A binder for this site on a DNA-binding domain protein from an unclassified Ackermannviridae virus faced a mixed chemical problem. The surface combined flexible, positively charged side chains with aromatic rings and small polar groups, spread over helices and loops. Burying such a surface displaces water, and the binder must compensate with close packing, hydrogen bonds or salt bridges.

Target sequence: MDMRGRSSRKVCGIGVNDVEHATYSKSFGVWSSMLTRCTSPKRYPSYVGVTVCDEWLTFSVFERWFDDNYIEGMSLDKDLMNVGSKQYSPRNCNFVPPSLNTLFHNHTPKNDGIPRGVIQSSKNSYSAYISKRGKNTHLGSFGCAEDAAVAVIEARRVYINEELKRCEGLGVNQKLIEVLRVRNNNV

Starting minibinder, 67 residues: MSEAERIQKRIAKVEAYIDYLESKREKMEELRFNAKDKKEGDKIYRQIESLDRKLDAAYEKLDELKQ

This is the structural model for those sequences.
């Protein structure tokens, strides 16, 4: 081991690059971006409190996980497997389509008079809509907002199940798929 | 021009610089991902590191101006 040649300069002040010419690789780009998000609080305020597990502070360890888990065209997600976790780790992280993360974070947070996905079209008529891959789909017209909201909830659940089946076919982690199926079926 | 207007103009200039740096970083990352060999990829990565240092400094400046 070249003790003199091991740089004292760490990536983002915390990461050890123990692989020669690593900066060419896609895995290094993902790794360094993860570290940047966790170490630049003025630039990434939503990442304040987010950590990286100790093992992943060594690039070769992260690279091995990356090589076993990476799916072309997908993004690293730390949030879907374990709700409330604020740590990048093998337990929490998966590669997923960016749209999947959006689906699980697109909740109606509170009652604002008209539920999300519902548009009052007249005094006694409410239209229900769901967005599928950026396209608005009309679900029907209803006599009250509550009935339209139920239609949105059911359609969203069906759409999420379709997306999970698609993700399963693309090779997304089966344990994650199972966790998300259970979460989606719990109203 | 009032002092508030001068500060707001400085904020706008820093925000525009941040937008420029973020856009440039995105383009450089695409170039790094599509680099033809390790030497080119390494060179581009060092430029991205420089952009990240400039971005950190710009966000610190923005925070100072908004205090």

All structures and binding changes described here were computed, not measured in a laboratory. The binder met the target with two helices, and each mutant was compared with the parent sequence, meaning the best design up to that point.

## Mutant 1: Y20F/F33D/S50E

The Y20F/F33D/S50E mutant was predicted to bind about as avidly as the parent sequence. Binder positions 20 and 50 had no lasting contact with the target before or after. Binder F33 had rested against target K26, which the aspartate only grazed, and binder R32 lost its hydrogen bond to the backbone of target S25. Neither contact appeared essential, and the parent sequence was retained.

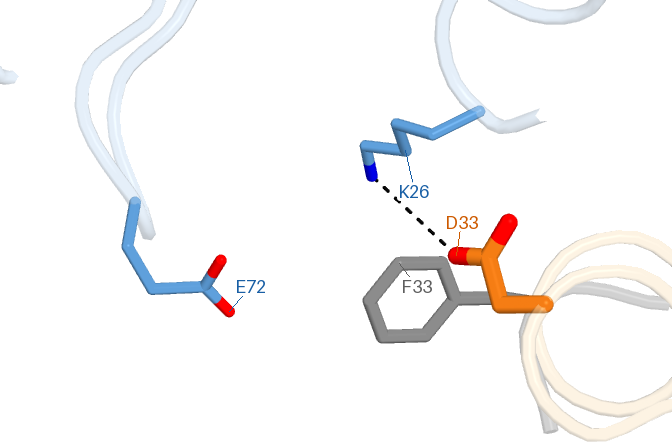
Binder edit F33D beside target K26 and E72, with the old side chain in gray, the new one in orange and target residues in blue. Throughout, dashed lines are the polar contacts of just the one model drawn; the text goes by what most predictions agree on, which may be fewer bonds.

## Mutant 2: L55Y

The model indicated that L55Y greatly weakened the interface. Binder L55, on helix 2, had packed against target R43, whereas the mutant could not be placed on the target with confidence. Leucine suits the hydrocarbon stem of an arginine, and the larger, more rigid tyrosine may not have fitted. The edit was discarded.

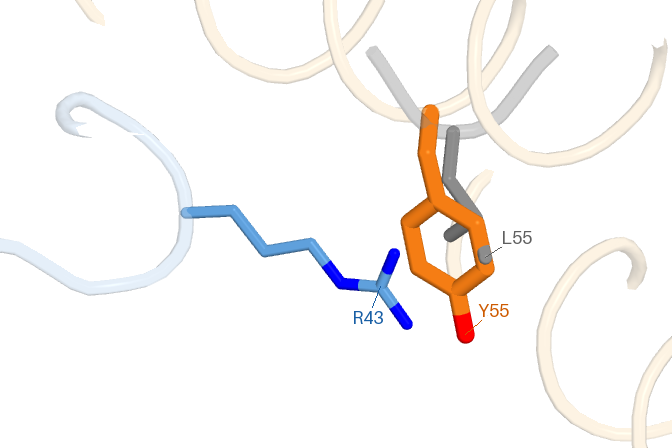
Binder edit L55Y beside target R43.

## Mutant 3: E29Q/D37F/D63E

For E29Q/D37F/D63E, the likely result was no change in binding. Binder positions 29 and 37 stayed at the fringe of the interface, near target G29 and Y24 respectively. Binder E63 reproduced the packing and salt bridge that aspartate had made with target K42. A new backbone hydrogen bond from binder A35 to target Y24 brought no evident gain, and the parent sequence stood.

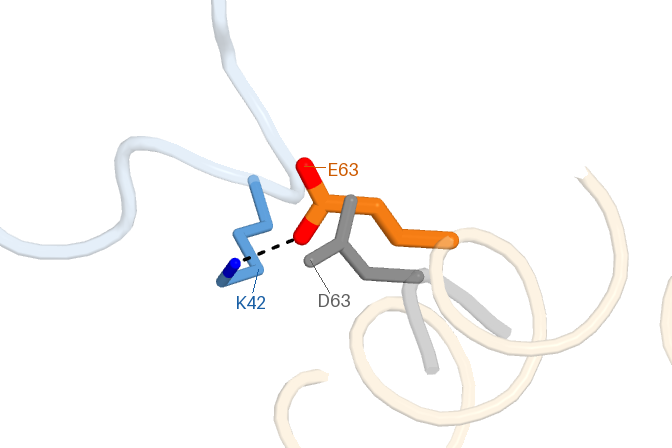
Binder edit D63E beside target K42.

## Mutant 4: K38Y/D52N

With K38Y/D52N, the predicted hold on the target tightened. Binder K38, on helix 2, had lain against target H21 and Y24, while the tyrosine packed on H21 alone. At binder position 52, a neutral hydrogen bond to target R43 replaced a salt bridge. Elsewhere, binder A35 gained its backbone bond to target Y24, and binder D42 lost a hydrogen bond to target H21.

An aromatic ring may suit histidine better than lysine does, and an amide is cheaper to strip of water than a carboxylate, but the two contributions could not be separated. This mutant became the parent sequence.

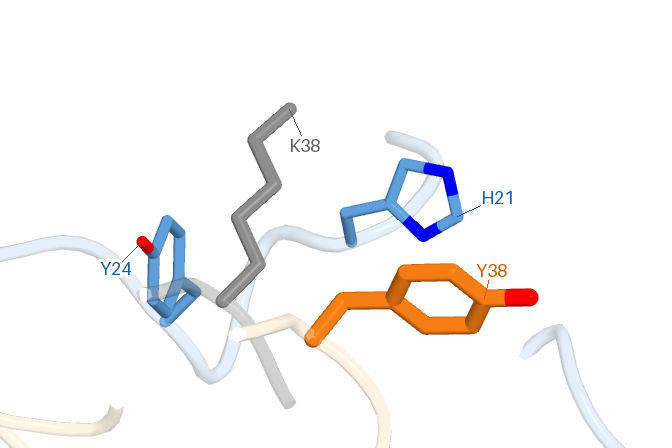
Binder edit K38Y beside target H21 and Y24.

## Mutant 5: Y59R/D63Q

The next edits, Y59R/D63Q, were expected to hurt binding severely. No reliable complex emerged. In the parent sequence, binder Y59 had packed against target K42 and R43, and binder D63 had formed a salt bridge with that lysine. Removing both a ring and an acid while adding a positive charge plausibly made this end of helix 2 a poor match for two basic residues. Neither edit was kept.

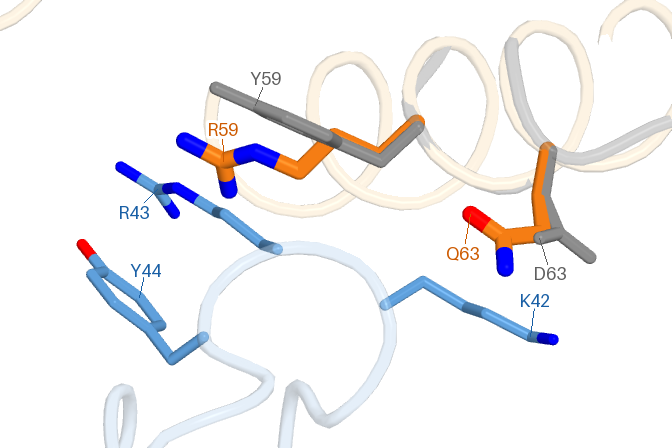
Binder edits Y59R/D63Q, superimposed on the earlier design's pose, beside target K42, R43 and Y44.

## Mutant 6: Y59D

Y59D likely made the binder far looser than the parent sequence. The model again found no convincing arrangement, although aspartate offered a charge complementary to target K42 and R43. Since both an acid here and a base in the previous mutant fared badly, the broad packing surface of the ring probably mattered more than charge. Tyrosine was retained.

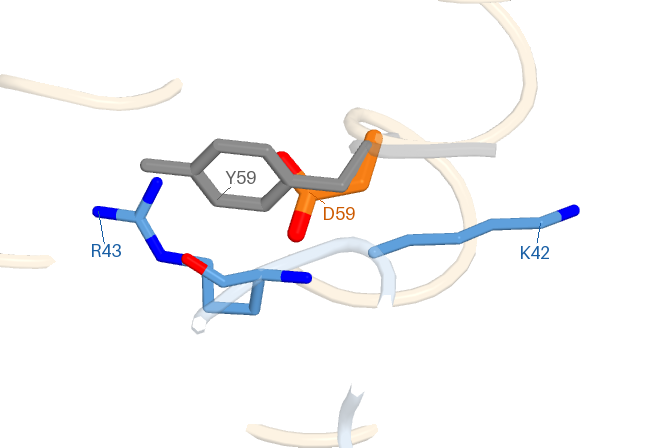
Binder edit Y59D beside target K42 and R43.

## Mutant 7: I7A

The I7A mutant was expected to bind much as the parent sequence did. This position on binder helix 1 lay away from the target with either side chain, so shortening it removed no interface contact. The edit was not carried forward.

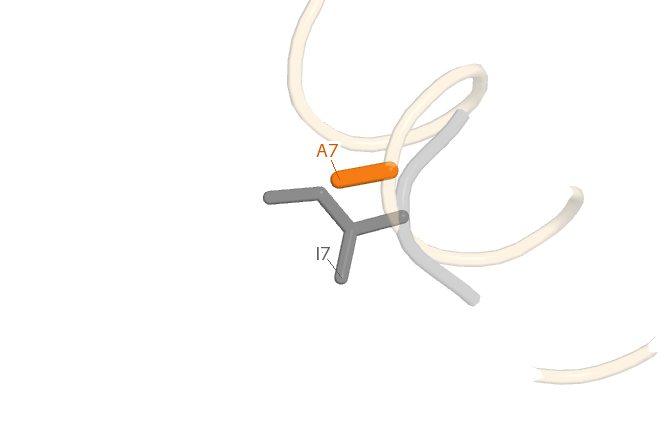
Binder edit I7A, with no target residue near enough to be drawn.

## Mutant 8: R46N/D56E/Y59F

According to the model, R46N/D56E/Y59F weakened the interface. Binder N46 removed a positive charge from the vicinity of target R9. Binder E56 preserved the hydrogen bond to target S40 and added a salt bridge with target R43, while binder F59 still packed on target K42 and R43.

These changes looked harmless or helpful, but binder E49 lost its salt bridge with target R9, and binder A35 its backbone bond to target Y24. Those losses may have outweighed the gains, though no single edit could be blamed. All three were dropped.

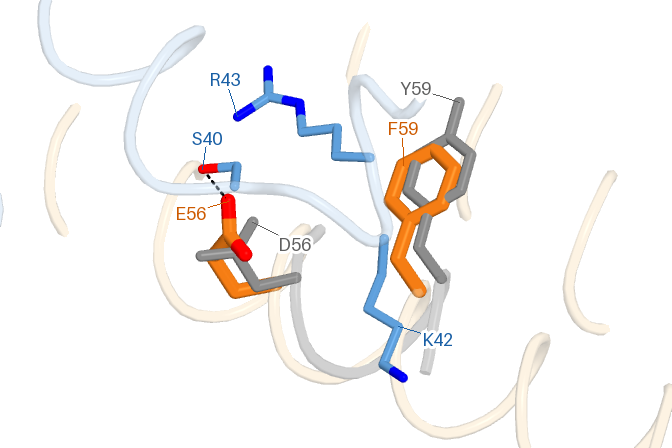
Binder edits D56E/Y59F beside target S40, K42 and R43.

## Mutant 9: Y45F

For Y45F, the prediction was better binding. Binder Y45, on helix 2, had packed against target T23 and F28, and phenylalanine extended that contact to target V11 and S32. Binder R32 also came to rest on target T23, although the A35 backbone bond was lost.

The edit removed only a hydroxyl group, which is costly to bury without a partner. The bare ring presumably settled more closely into this partly hydrophobic patch. The mutant became the parent sequence.

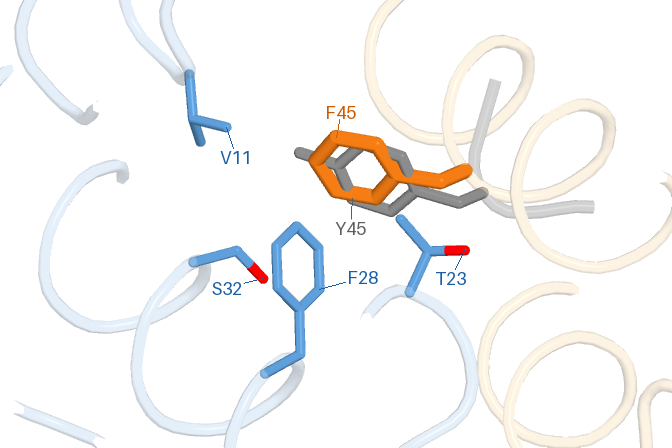
Binder edit Y45F beside target V11, T23, F28 and S32.

## Mutant 10: E60D/D63S

With E60D/D63S, the computed hold on the target was essentially unchanged. Binder S63 still touched target K42 but could not form a salt bridge, while binder position 60 went from packing on that lysine to pairing with its charge. One ionic contact may simply have replaced the other. The parent sequence was kept.

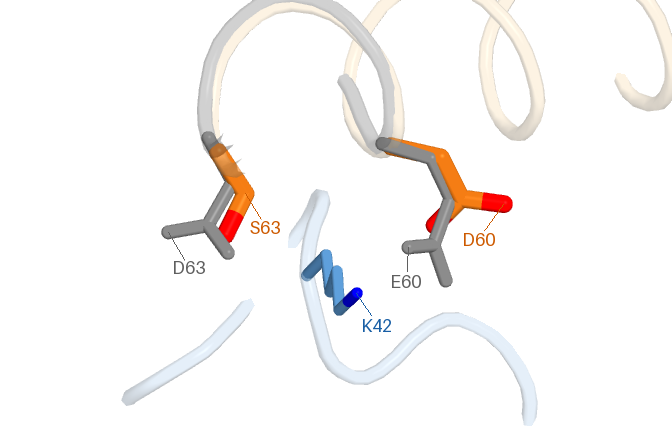
Binder edits E60D/D63S beside target K42.

## Mutant 11: E22D

The single edit E22D made no appreciable difference to predicted binding. From binder helix 1, the shorter acid still formed a salt bridge with target R43, perhaps because the flexible arginine could accommodate either length. Glutamate remained in the parent sequence.

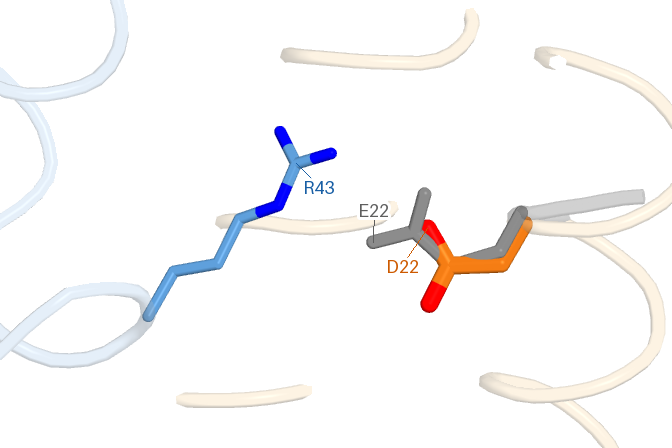
Binder edit E22D beside target R43.

## Mutant 12: F33V/G41A/D63S

F33V/G41A/D63S likely made the binder tighter than the parent sequence. Binder V33 gave up the contact with target K26, and binder S63 kept its packing on target K42 without the salt bridge. Binder G41 had scarcely reached target T23, but alanine packed against both T23 and Y24, and the backbone bond from binder A35 to target Y24 returned.

Alanine was a plausible source of the gain, since its methyl group can fill a small gap and it favors a helix more than glycine does. It was never tested alone, however. All three edits entered the parent sequence.

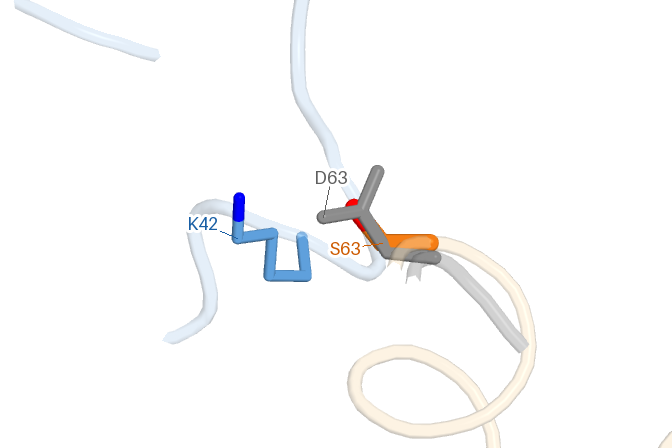
Binder edit D63S beside target K42.

## Mutant 13: A41L/S63Q

The A41L/S63Q mutant was predicted to bind far less avidly than the parent sequence. Its position on the target became uncertain. Leucine may have overfilled the space that binder A41 occupied against target T23 and Y24. Glutamine, replacing the serine beside target K42, could not be excluded as a cause, since it had also appeared in mutant 5. Both edits were rejected.

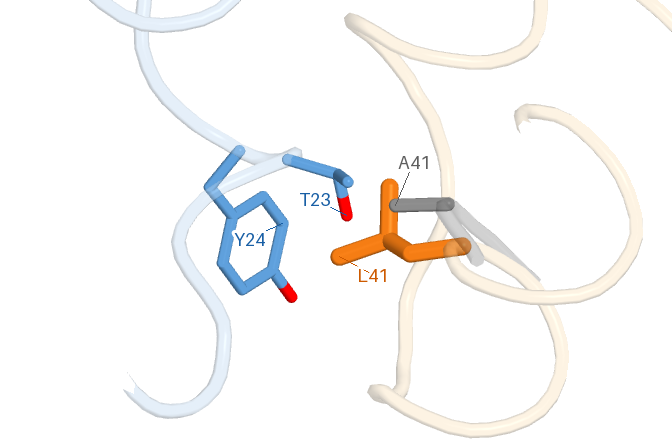
Binder edit A41L beside target T23 and Y24.

## Mutant 14: R25E/R32S/N52E

In the model, R25E/R32S/N52E sharply weakened the interface. No dependable binding geometry remained. Binder R32 had hydrogen-bonded to the target backbone around T23, probably beyond the reach of serine. Binder R25 had placed a like charge near target R43, and binder N52 had hydrogen-bonded to it, so glutamates at both positions may have crowded that arginine with acids. The causes were not separable, and the parent sequence stood.

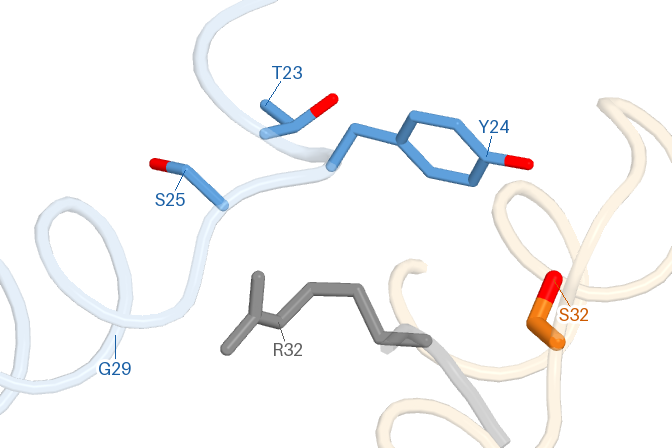
Binder edit R32S, superimposed on the earlier design's pose, beside target T23, Y24, S25 and G29.

## Mutant 15: S23A/R25D/E60D

For S23A/R25D/E60D, the forecast was little or no change in binding. Binder position 23 stayed clear of the target. Binder D25 turned an apparent repulsion into a salt bridge with target R43, binder D60 formed another with target K42, and the A35 backbone bond disappeared. Exposed ion pairs compete with water and may have added little. Tolerance of this acid also suggested that charge reversal at position 25 did not alone explain mutant 14. These edits were not adopted.

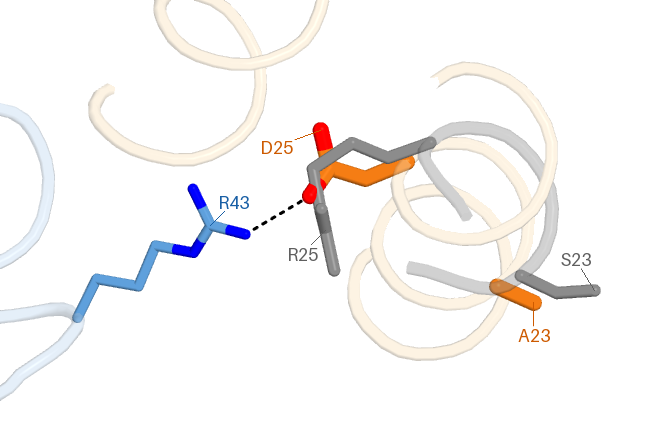
Binder edits S23A/R25D near target R43.

## What the target wanted from a binder

The best design was mutant 12, which carried F33V/K38Y/G41A/Y45F/D52N/D63S. Its complex was modelled with confidence, and its predicted binding far surpassed that of the starting design.

Final sequence: MSEAERIQKRIAKVEAYIDYLESKREKMEELRVNAKDYKEADKIFRQIESLNRKLDAAYEKLSELKQ

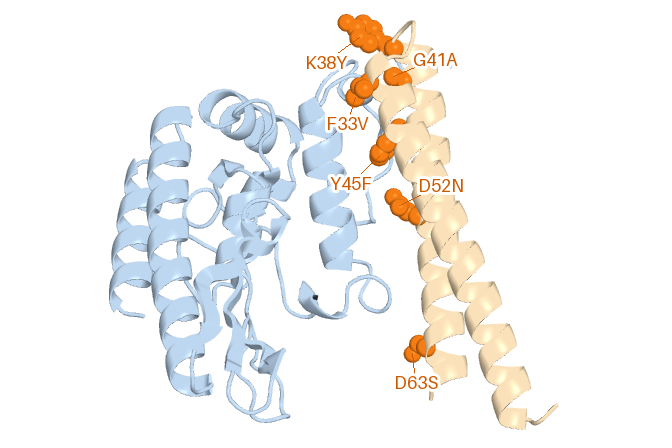
The final complex, with the target in pale blue, the binder in pale orange and side chains that differ from the start as orange spheres.

The predictions favored close packing along binder helix 2. The clearest preferences were phenylalanine at 45 against target V11, T23, F28 and S32, leucine at 55 against target R43, and a ring at 59, best supported as tyrosine, against target K42 and R43. Alanine at 41, tyrosine at 38 and asparagine at 52 were favored only in combination with other edits.

The best design also retained polar contacts from binder R32 and D42 to target T23, binder D56 to target S40, and an acid at binder position 22 to target R43. Binder positions 33 and 63 tolerated several side chains, and extra salt bridges brought no clear predicted gain. The predictions argued against tyrosine at 55 and a charged residue at 59 and, less certainly, against bulk at 41, glutamine at 63, glutamate at 52 and shortening R32.